# Nanobody replacements at a nucleotidyltransferase surface

An aspartate stands out at this site, an acid on a strand otherwise rich in hydrophobic residues, next to a helix. It belongs to the target, a polymerase beta nucleotidyltransferase domain-containing protein from Bacteroidota.

Target sequence: MNKNLNVGLSSCDLESIVKIIKQCSKVNEVILFGSRAKGTFSNGSDIDIALKGENILLNDVLDLSIELEGLNLPYKFDLIIFNRIKEKALIEHISRVGISL

Starting nanobody (VHH): EVQLVESGGGLVQPGGSLRLSCAASGFNFFLYFMSWVRQAPGKGLEWVAVIEHDDSNKDYVDSVKGRFTISRDNAKKSLYLQMNSLRAEDTAVYYCARVAGYGPGGAYIFRFVRGQGTLVTVSS

This is the structural model for those sequences.
Amino acid sequence: MNKNLNVGLSSCDLESIVKIIKQCSKVNEVILFGSRAKGTFSNGSDIDIALKGENILLNDVLDLSIELEGLNLPYKFDLIIFNRIKEKALIEHISRVGISL
Amino acid sequence: EVQLVESGGGLVQPGGSLRLSCAASGFNFFLYFMSWVRQAPGKGLEWVAVIEHDDSNKDYVDSVKGRFTISRDNAKKSLYLQMNSLRAEDTAVYYCARVAGYGPGGAYIFRFVRGQGTLVTVSS
């Protein structure tokens, strides 16, 4: 984990988030994107995460969402499955500004 | 403001049935996948059932398959869980949850939002 990230989250919180998501063996890469990756975030900004991997199912992400809820952090998580994104502009955005966690 | 209000919980004997209801407001209900999630005493949250935009695509955790049925009424903005053949291990607070919807770029965006819950107690 890169502890020098300026994304508005403590290294402890980032470690907890990544630990939960990596419990899903189908997930190969955890990519932070959106305002926190661009450095345009505020204190209440959402945590936008793209999940890279093969055969990630709805139930897999639902389980992750529920476990992230259990951290009781004062943030809302937006999770997406990168491999299912259809719009090239979004794919290019995440590839360009995304931060691998 | 997104609101999810559960009802229909109560005390029931093993082998009994209950029907849970959830009234949704503050968002376009049709556009979202919905779920029932439960928390047993001393346990973490567990998804129970999930349903896509209509009744044609549903899934259940193995422990409730054949006993529970999730359904939705998009016109009434309501989510339901029919629970049959209840067992003591089904005792939990049950939450209505909005779990995913299509966002810009053609991806599912998973943002978990739940209500206050309704208690189901299965006991002799």

All structures here are predictions, and every outcome is computed from their interfaces rather than measured. Numbering is sequential along each chain, not an antibody scheme. Replacements are always in the binder, and each round is compared with the incumbent, the best design so far.

## Round 1: L31->D and I109->V

L31 in CDR1 has no steady target contact, while I109 in CDR3 rests on target D78, the strand's aspartate, and I80. The pair ranks better and becomes the incumbent. D31 also lacks a steady partner and V109 keeps the same neighbors, so the contacts do not explain the gain.

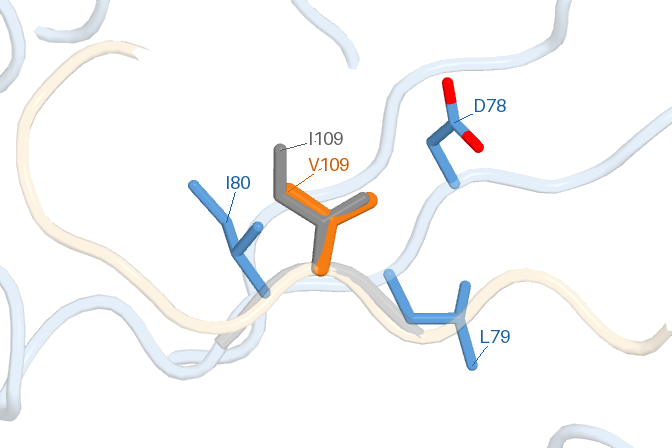
I109->V beside target D78, L79 and I80, with the old side chain gray, the new one orange and target residues blue. Throughout, dashed lines are the polar contacts of just the one model drawn; the discussion ignores those that don't recur across predictions.

## Round 2: F110->K and R111->Q

In CDR3, F110 lies against target L58, V61 and L62 and hydrogen-bonds, backbone to backbone, with target L79. Binder R111 forms salt bridges with target D46 and D78 and touches K76. The change is computed to be strongly unfavorable, and no reliable complex emerges. Placing a charge among hydrophobic residues and removing the salt bridges could each be responsible.

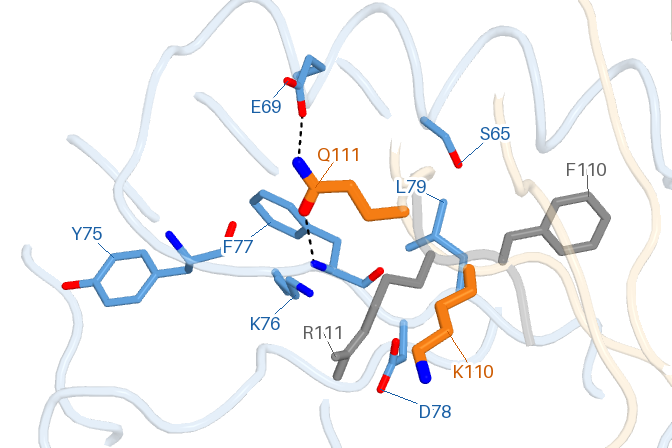
F110->K and R111->Q near target K76, F77, D78 and L79.

## Round 3: Y108->F and F112->R

Binder Y108 only grazes target L79 and I80, whereas F112 leans on the target helix at I66 and E69. This variant ranks far worse. Its placement is uncertain; arginine may suit the surface around I66 poorly, but its effect cannot be separated from the lost hydroxyl.

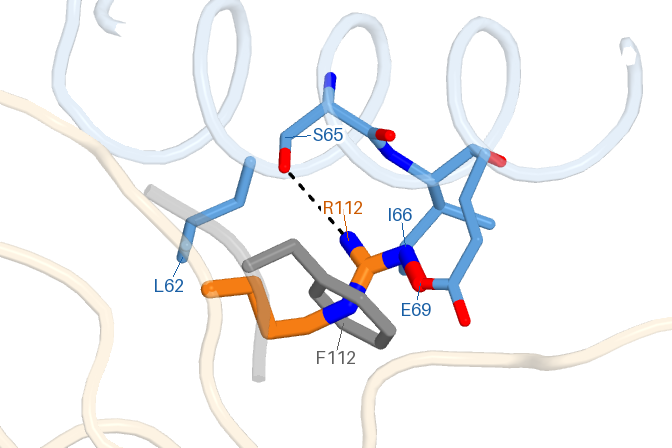
F112->R beside target L62, S65, I66 and E69.

## Round 4: R111->L

This time R111, the partner of target D46, D78 and K76, changes alone. The design is predicted to bind much more weakly. Leucine still touches D78 but forms no salt bridge, suggesting that nonpolar contact cannot stand in for charge pairing here.

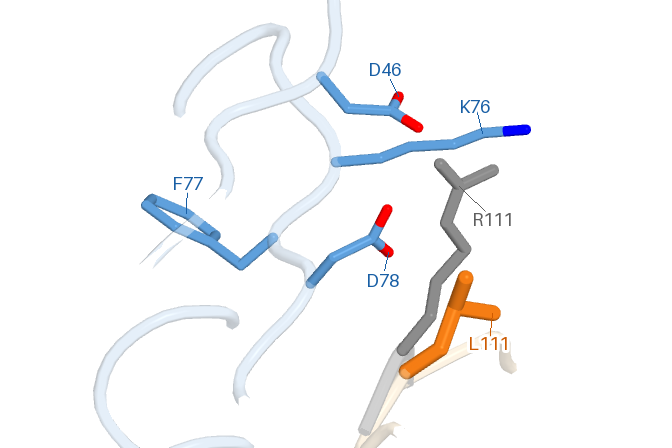
R111->L among target D46, K76, F77 and D78.

## Round 5: D31->L and G101->A

Neither D31 nor CDR3 residue G101 contacts the target steadily. The replacements are predicted to be neutral, and the incumbent stays. The new residues find no steady partners either, though binder F112 gains target L62 and S65 and binder R111 loses its packing against target K76. Restoring L31 at no evident cost hints that V109 drove round 1, unless A101 masks a loss.

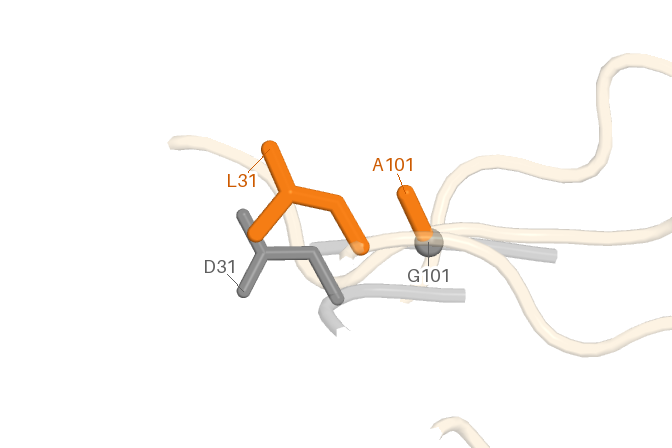
D31->L and G101->A, with no target residue near enough to draw.

## Round 6: R111->S and F112->Q

Binder R111 pairs with target D46 and D78, and F112 covers target I66 and E69. With both replaced, the modelled interaction gets far weaker. No dependable binding arrangement is found, plausibly because neutral polar side chains supply neither the charge nor the hydrophobic cover.

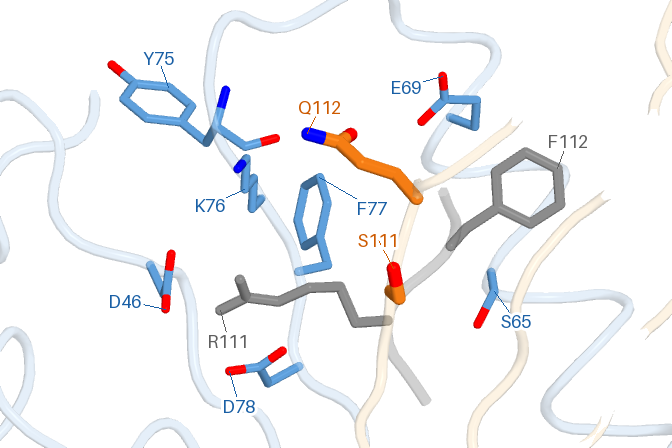
R111->S and F112->Q laid onto the incumbent's pose, near target D46, E69, K76 and D78.

## Round 7: A107->Y and R111->K

Small A107 in CDR3 sits against target I80 and I85, while R111 bridges target D46 and D78. The combination is predicted to be highly deleterious. Y107 meets target I80 and L90, K111 touches D78 without salt bridges, and binder G105 loses its backbone bond to target E87. Lysine may be a poor substitute for arginine's broad charged group, or tyrosine may displace the loop.

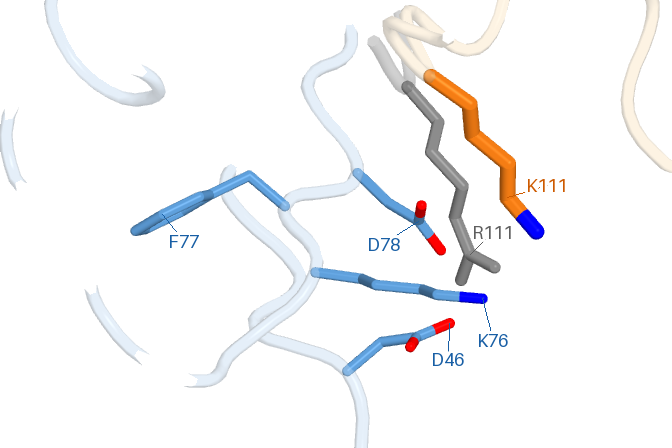
R111->K beside target D46, K76, F77 and D78.

## Round 8: G105->S and V109->W

G105 in CDR3 shares a backbone hydrogen bond with target E87, and V109 contacts target D78 and I80. The result ranks worse. S105 trades that bond for packing against target E87 and L90, while W109 adds target F33. The lost bond or the indole's bulk may outweigh the extra contact.

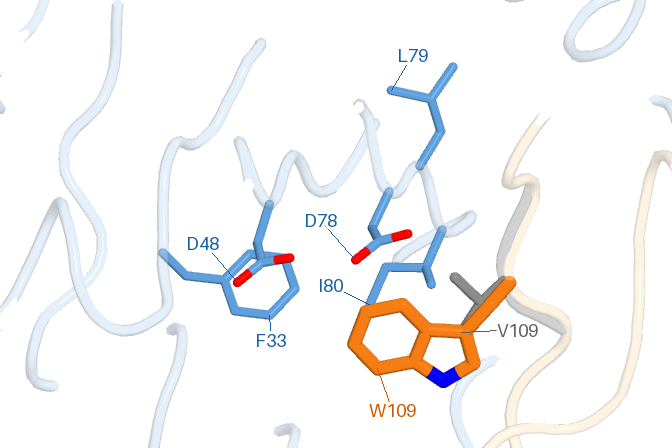
V109->W near target F33, D48, D78 and I80.

## Round 9: D59->Q and F112->R

In CDR2, D59 hydrogen-bonds to target N59; binder F112 rests on target I66 and E69. Replacing them is computed to be very unfavorable, leaving no trustworthy pose. R112 also features in round 3, which casts suspicion on it, although it is never tested alone.

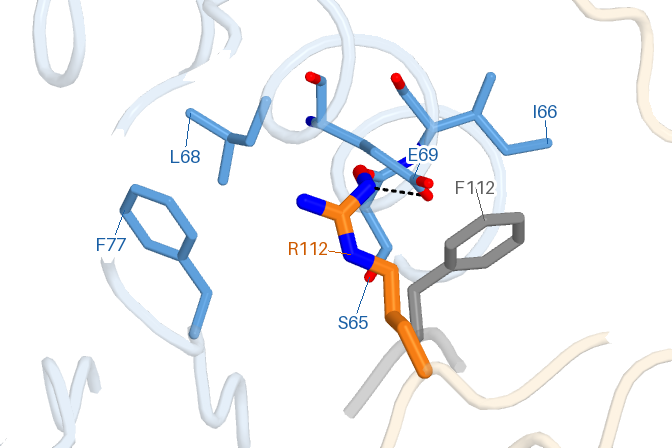
F112->R near target S65, I66, L68 and E69.

## Round 10: F33->D and F110->Y

Binder F33, in CDR1, touches target L58, and F110 contacts target L58, V61, L62 and the L79 backbone. Weaker binding is predicted. D33 scarcely reaches L58, and binder G105 loses its bond to target E87. Y110 keeps its backbone bond and exchanges L62 for packing against target L79 and I81. An acid beside leucine is a plausible liability, but this pair cannot establish that.

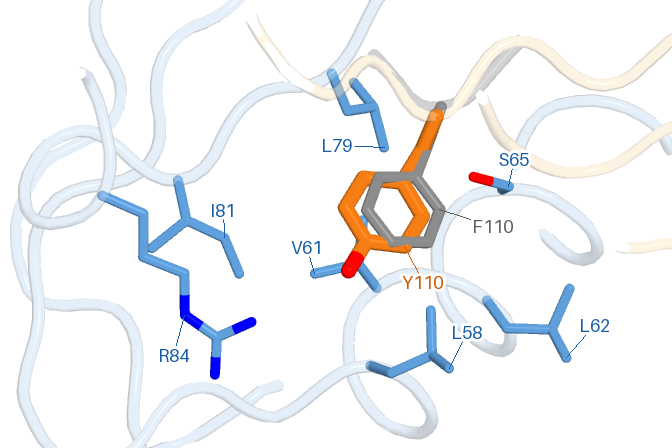
F110->Y among target L58, V61, L62, L79 and I81.

## Round 11: G105->R and F112->L

G105 bonds to the backbone of target E87, while F112 meets target I66 and E69. The modelled interaction gets stronger, and both replacements enter the incumbent. R105 gives up the backbone bond, forms a salt bridge with target D48 and touches L90. Binder L112 retains target E69, and binder V50 gains target L58. The new charge pair may explain the gain, though neither replacement is isolated.

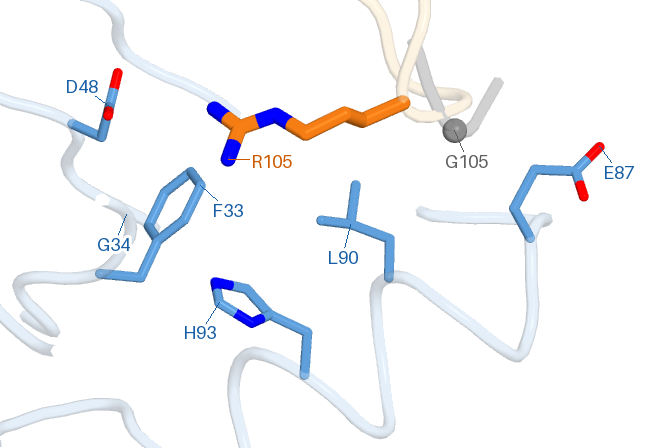
G105->R near target D48, E87, L90 and H93.

## Round 12: S35->N and A107->Y

S35 in CDR1 just brushes target L62, and A107 now rests on target I80. The variant ranks far below the incumbent and cannot be placed with confidence. As in round 7, tyrosine may be too large for position 107, but again it has a companion replacement.

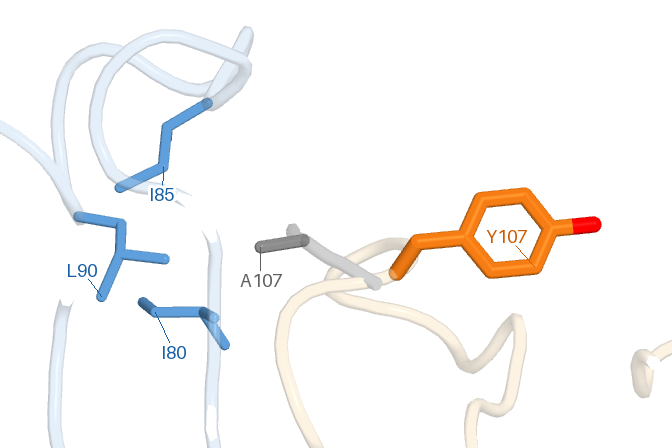
A107->Y laid onto the incumbent's pose, beside target I80, I85 and L90.

## Round 13: F110->Y

In the incumbent, F110 nestles against target L58, V61 and L79, bonding to the L79 backbone. The tyrosine version is predicted to bind more tightly and is carried forward. It preserves those contacts and reaches target I81, perhaps filling the patch more fully. Elsewhere, binder L45 gains target E69 and binder V109 loses target I80. This points toward D33 as the problem in round 10, although the background differs.

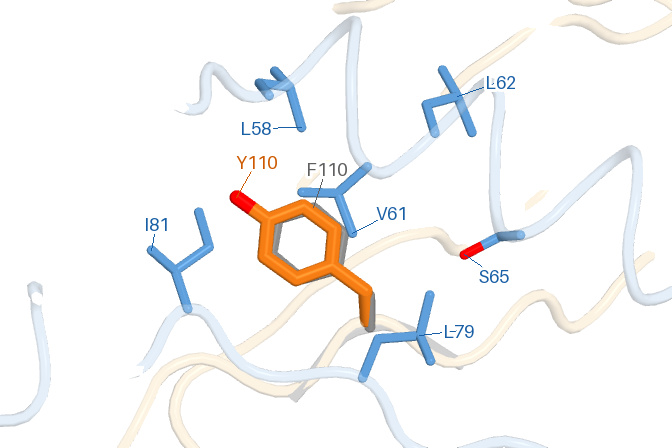
F110->Y beside target L58, V61, L79 and I81.

## Round 14: R105->Y and R111->K

R105 pairs with target D48, and R111 with target D46 and D78, close to the like-charged K76. The computed effect is strongly unfavorable. Y105 touches target L90 but loses the salt bridge, whereas K111 keeps its acidic partners this time. The loop also gains contacts with target I80, I85 and K86. Losing the D48 pairing may be the cost, or lysine may pair less well than arginine.

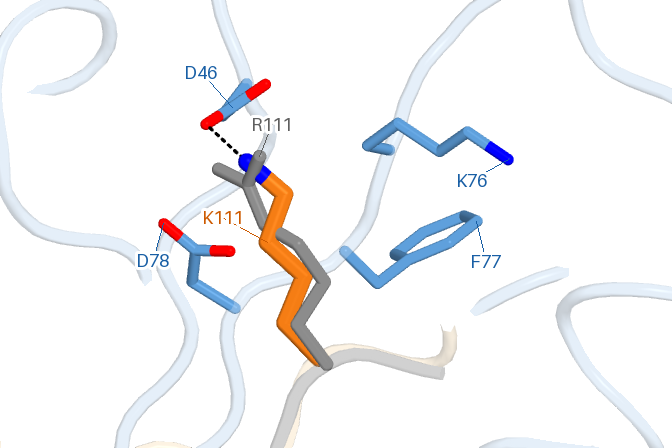
R111->K among target D46, K76, F77 and D78.

## Round 15: V109->Y

V109 now contacts only target D78. This single replacement is predicted to be severely deleterious. Tyrosine keeps D78 and adds target I80, so the contacts do not account for the loss. Together with rounds 1 and 8, the result suggests a preference for a compact, beta-branched residue, which could favor an extended backbone.

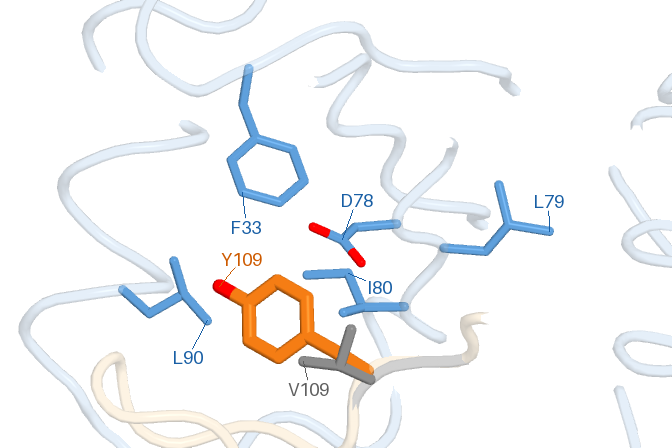
V109->Y near target F33, D78, I80 and L90.

## Round 16: F33->Y and L112->K

Binder F33 leans on target L58, and L112 now lies against target I66 and E69. The pair ranks much worse, with no credible pose. K112 echoes the polar and charged residues tried there earlier, suggesting a need for a hydrophobic side chain, though Y33 may contribute.

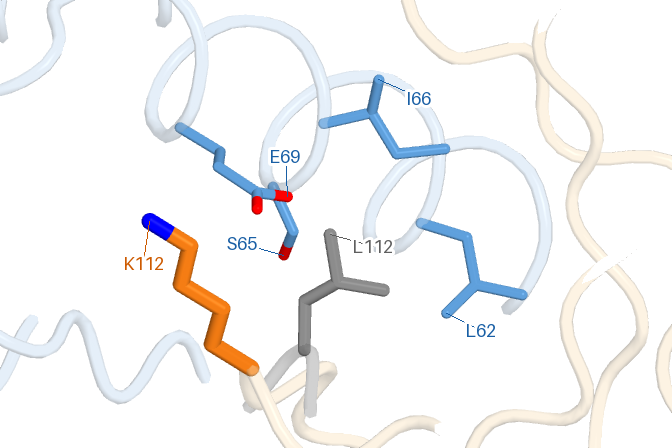
L112->K beside target L62, S65, I66 and E69.

## The final design

The round 13 design is the overall best and ranks far better than the start. It carries L31->D, G105->R, I109->V, F110->Y and F112->L, and its interface is predicted with confidence.

Final sequence: EVQLVESGGGLVQPGGSLRLSCAASGFNFFDYFMSWVRQAPGKGLEWVAVIEHDDSNKDYVDSVKGRFTISRDNAKKSLYLQMNSLRAEDTAVYYCARVAGYGPRGAYVYRLVRGQGTLVTVSS

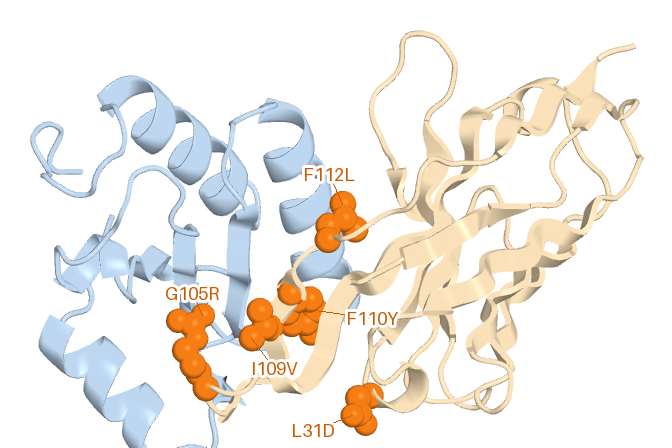
The final complex, with the target pale blue, the binder pale orange and side chains that differ from the start as orange spheres.

## What this target wants

The predictions favor a CDR3 that follows the target strand and pairs with nearby acids. Binder position 110 is best as tyrosine, spanning target L58, V61, L79 and I81 while bonding to the L79 backbone. Arginine is favored at binder 111 for target D46 and D78 and, on evidence from paired replacements, at binder 105 for target D48.

Along the target helix, the favored design offers hydrophobic side chains at binder 33, 37, 45, 47, 50, 99 and 112. Binder D59 hydrogen-bonds to target N59, and binder R114 pairs with target E69. Most of these positions are untested.

The predictions argue most directly against leucine at binder 111 and tyrosine at 109, where valine fares best. Less directly, they discourage bulk at 107, an acid at 33, lysine at 110 or 111, and polar or charged side chains at 112.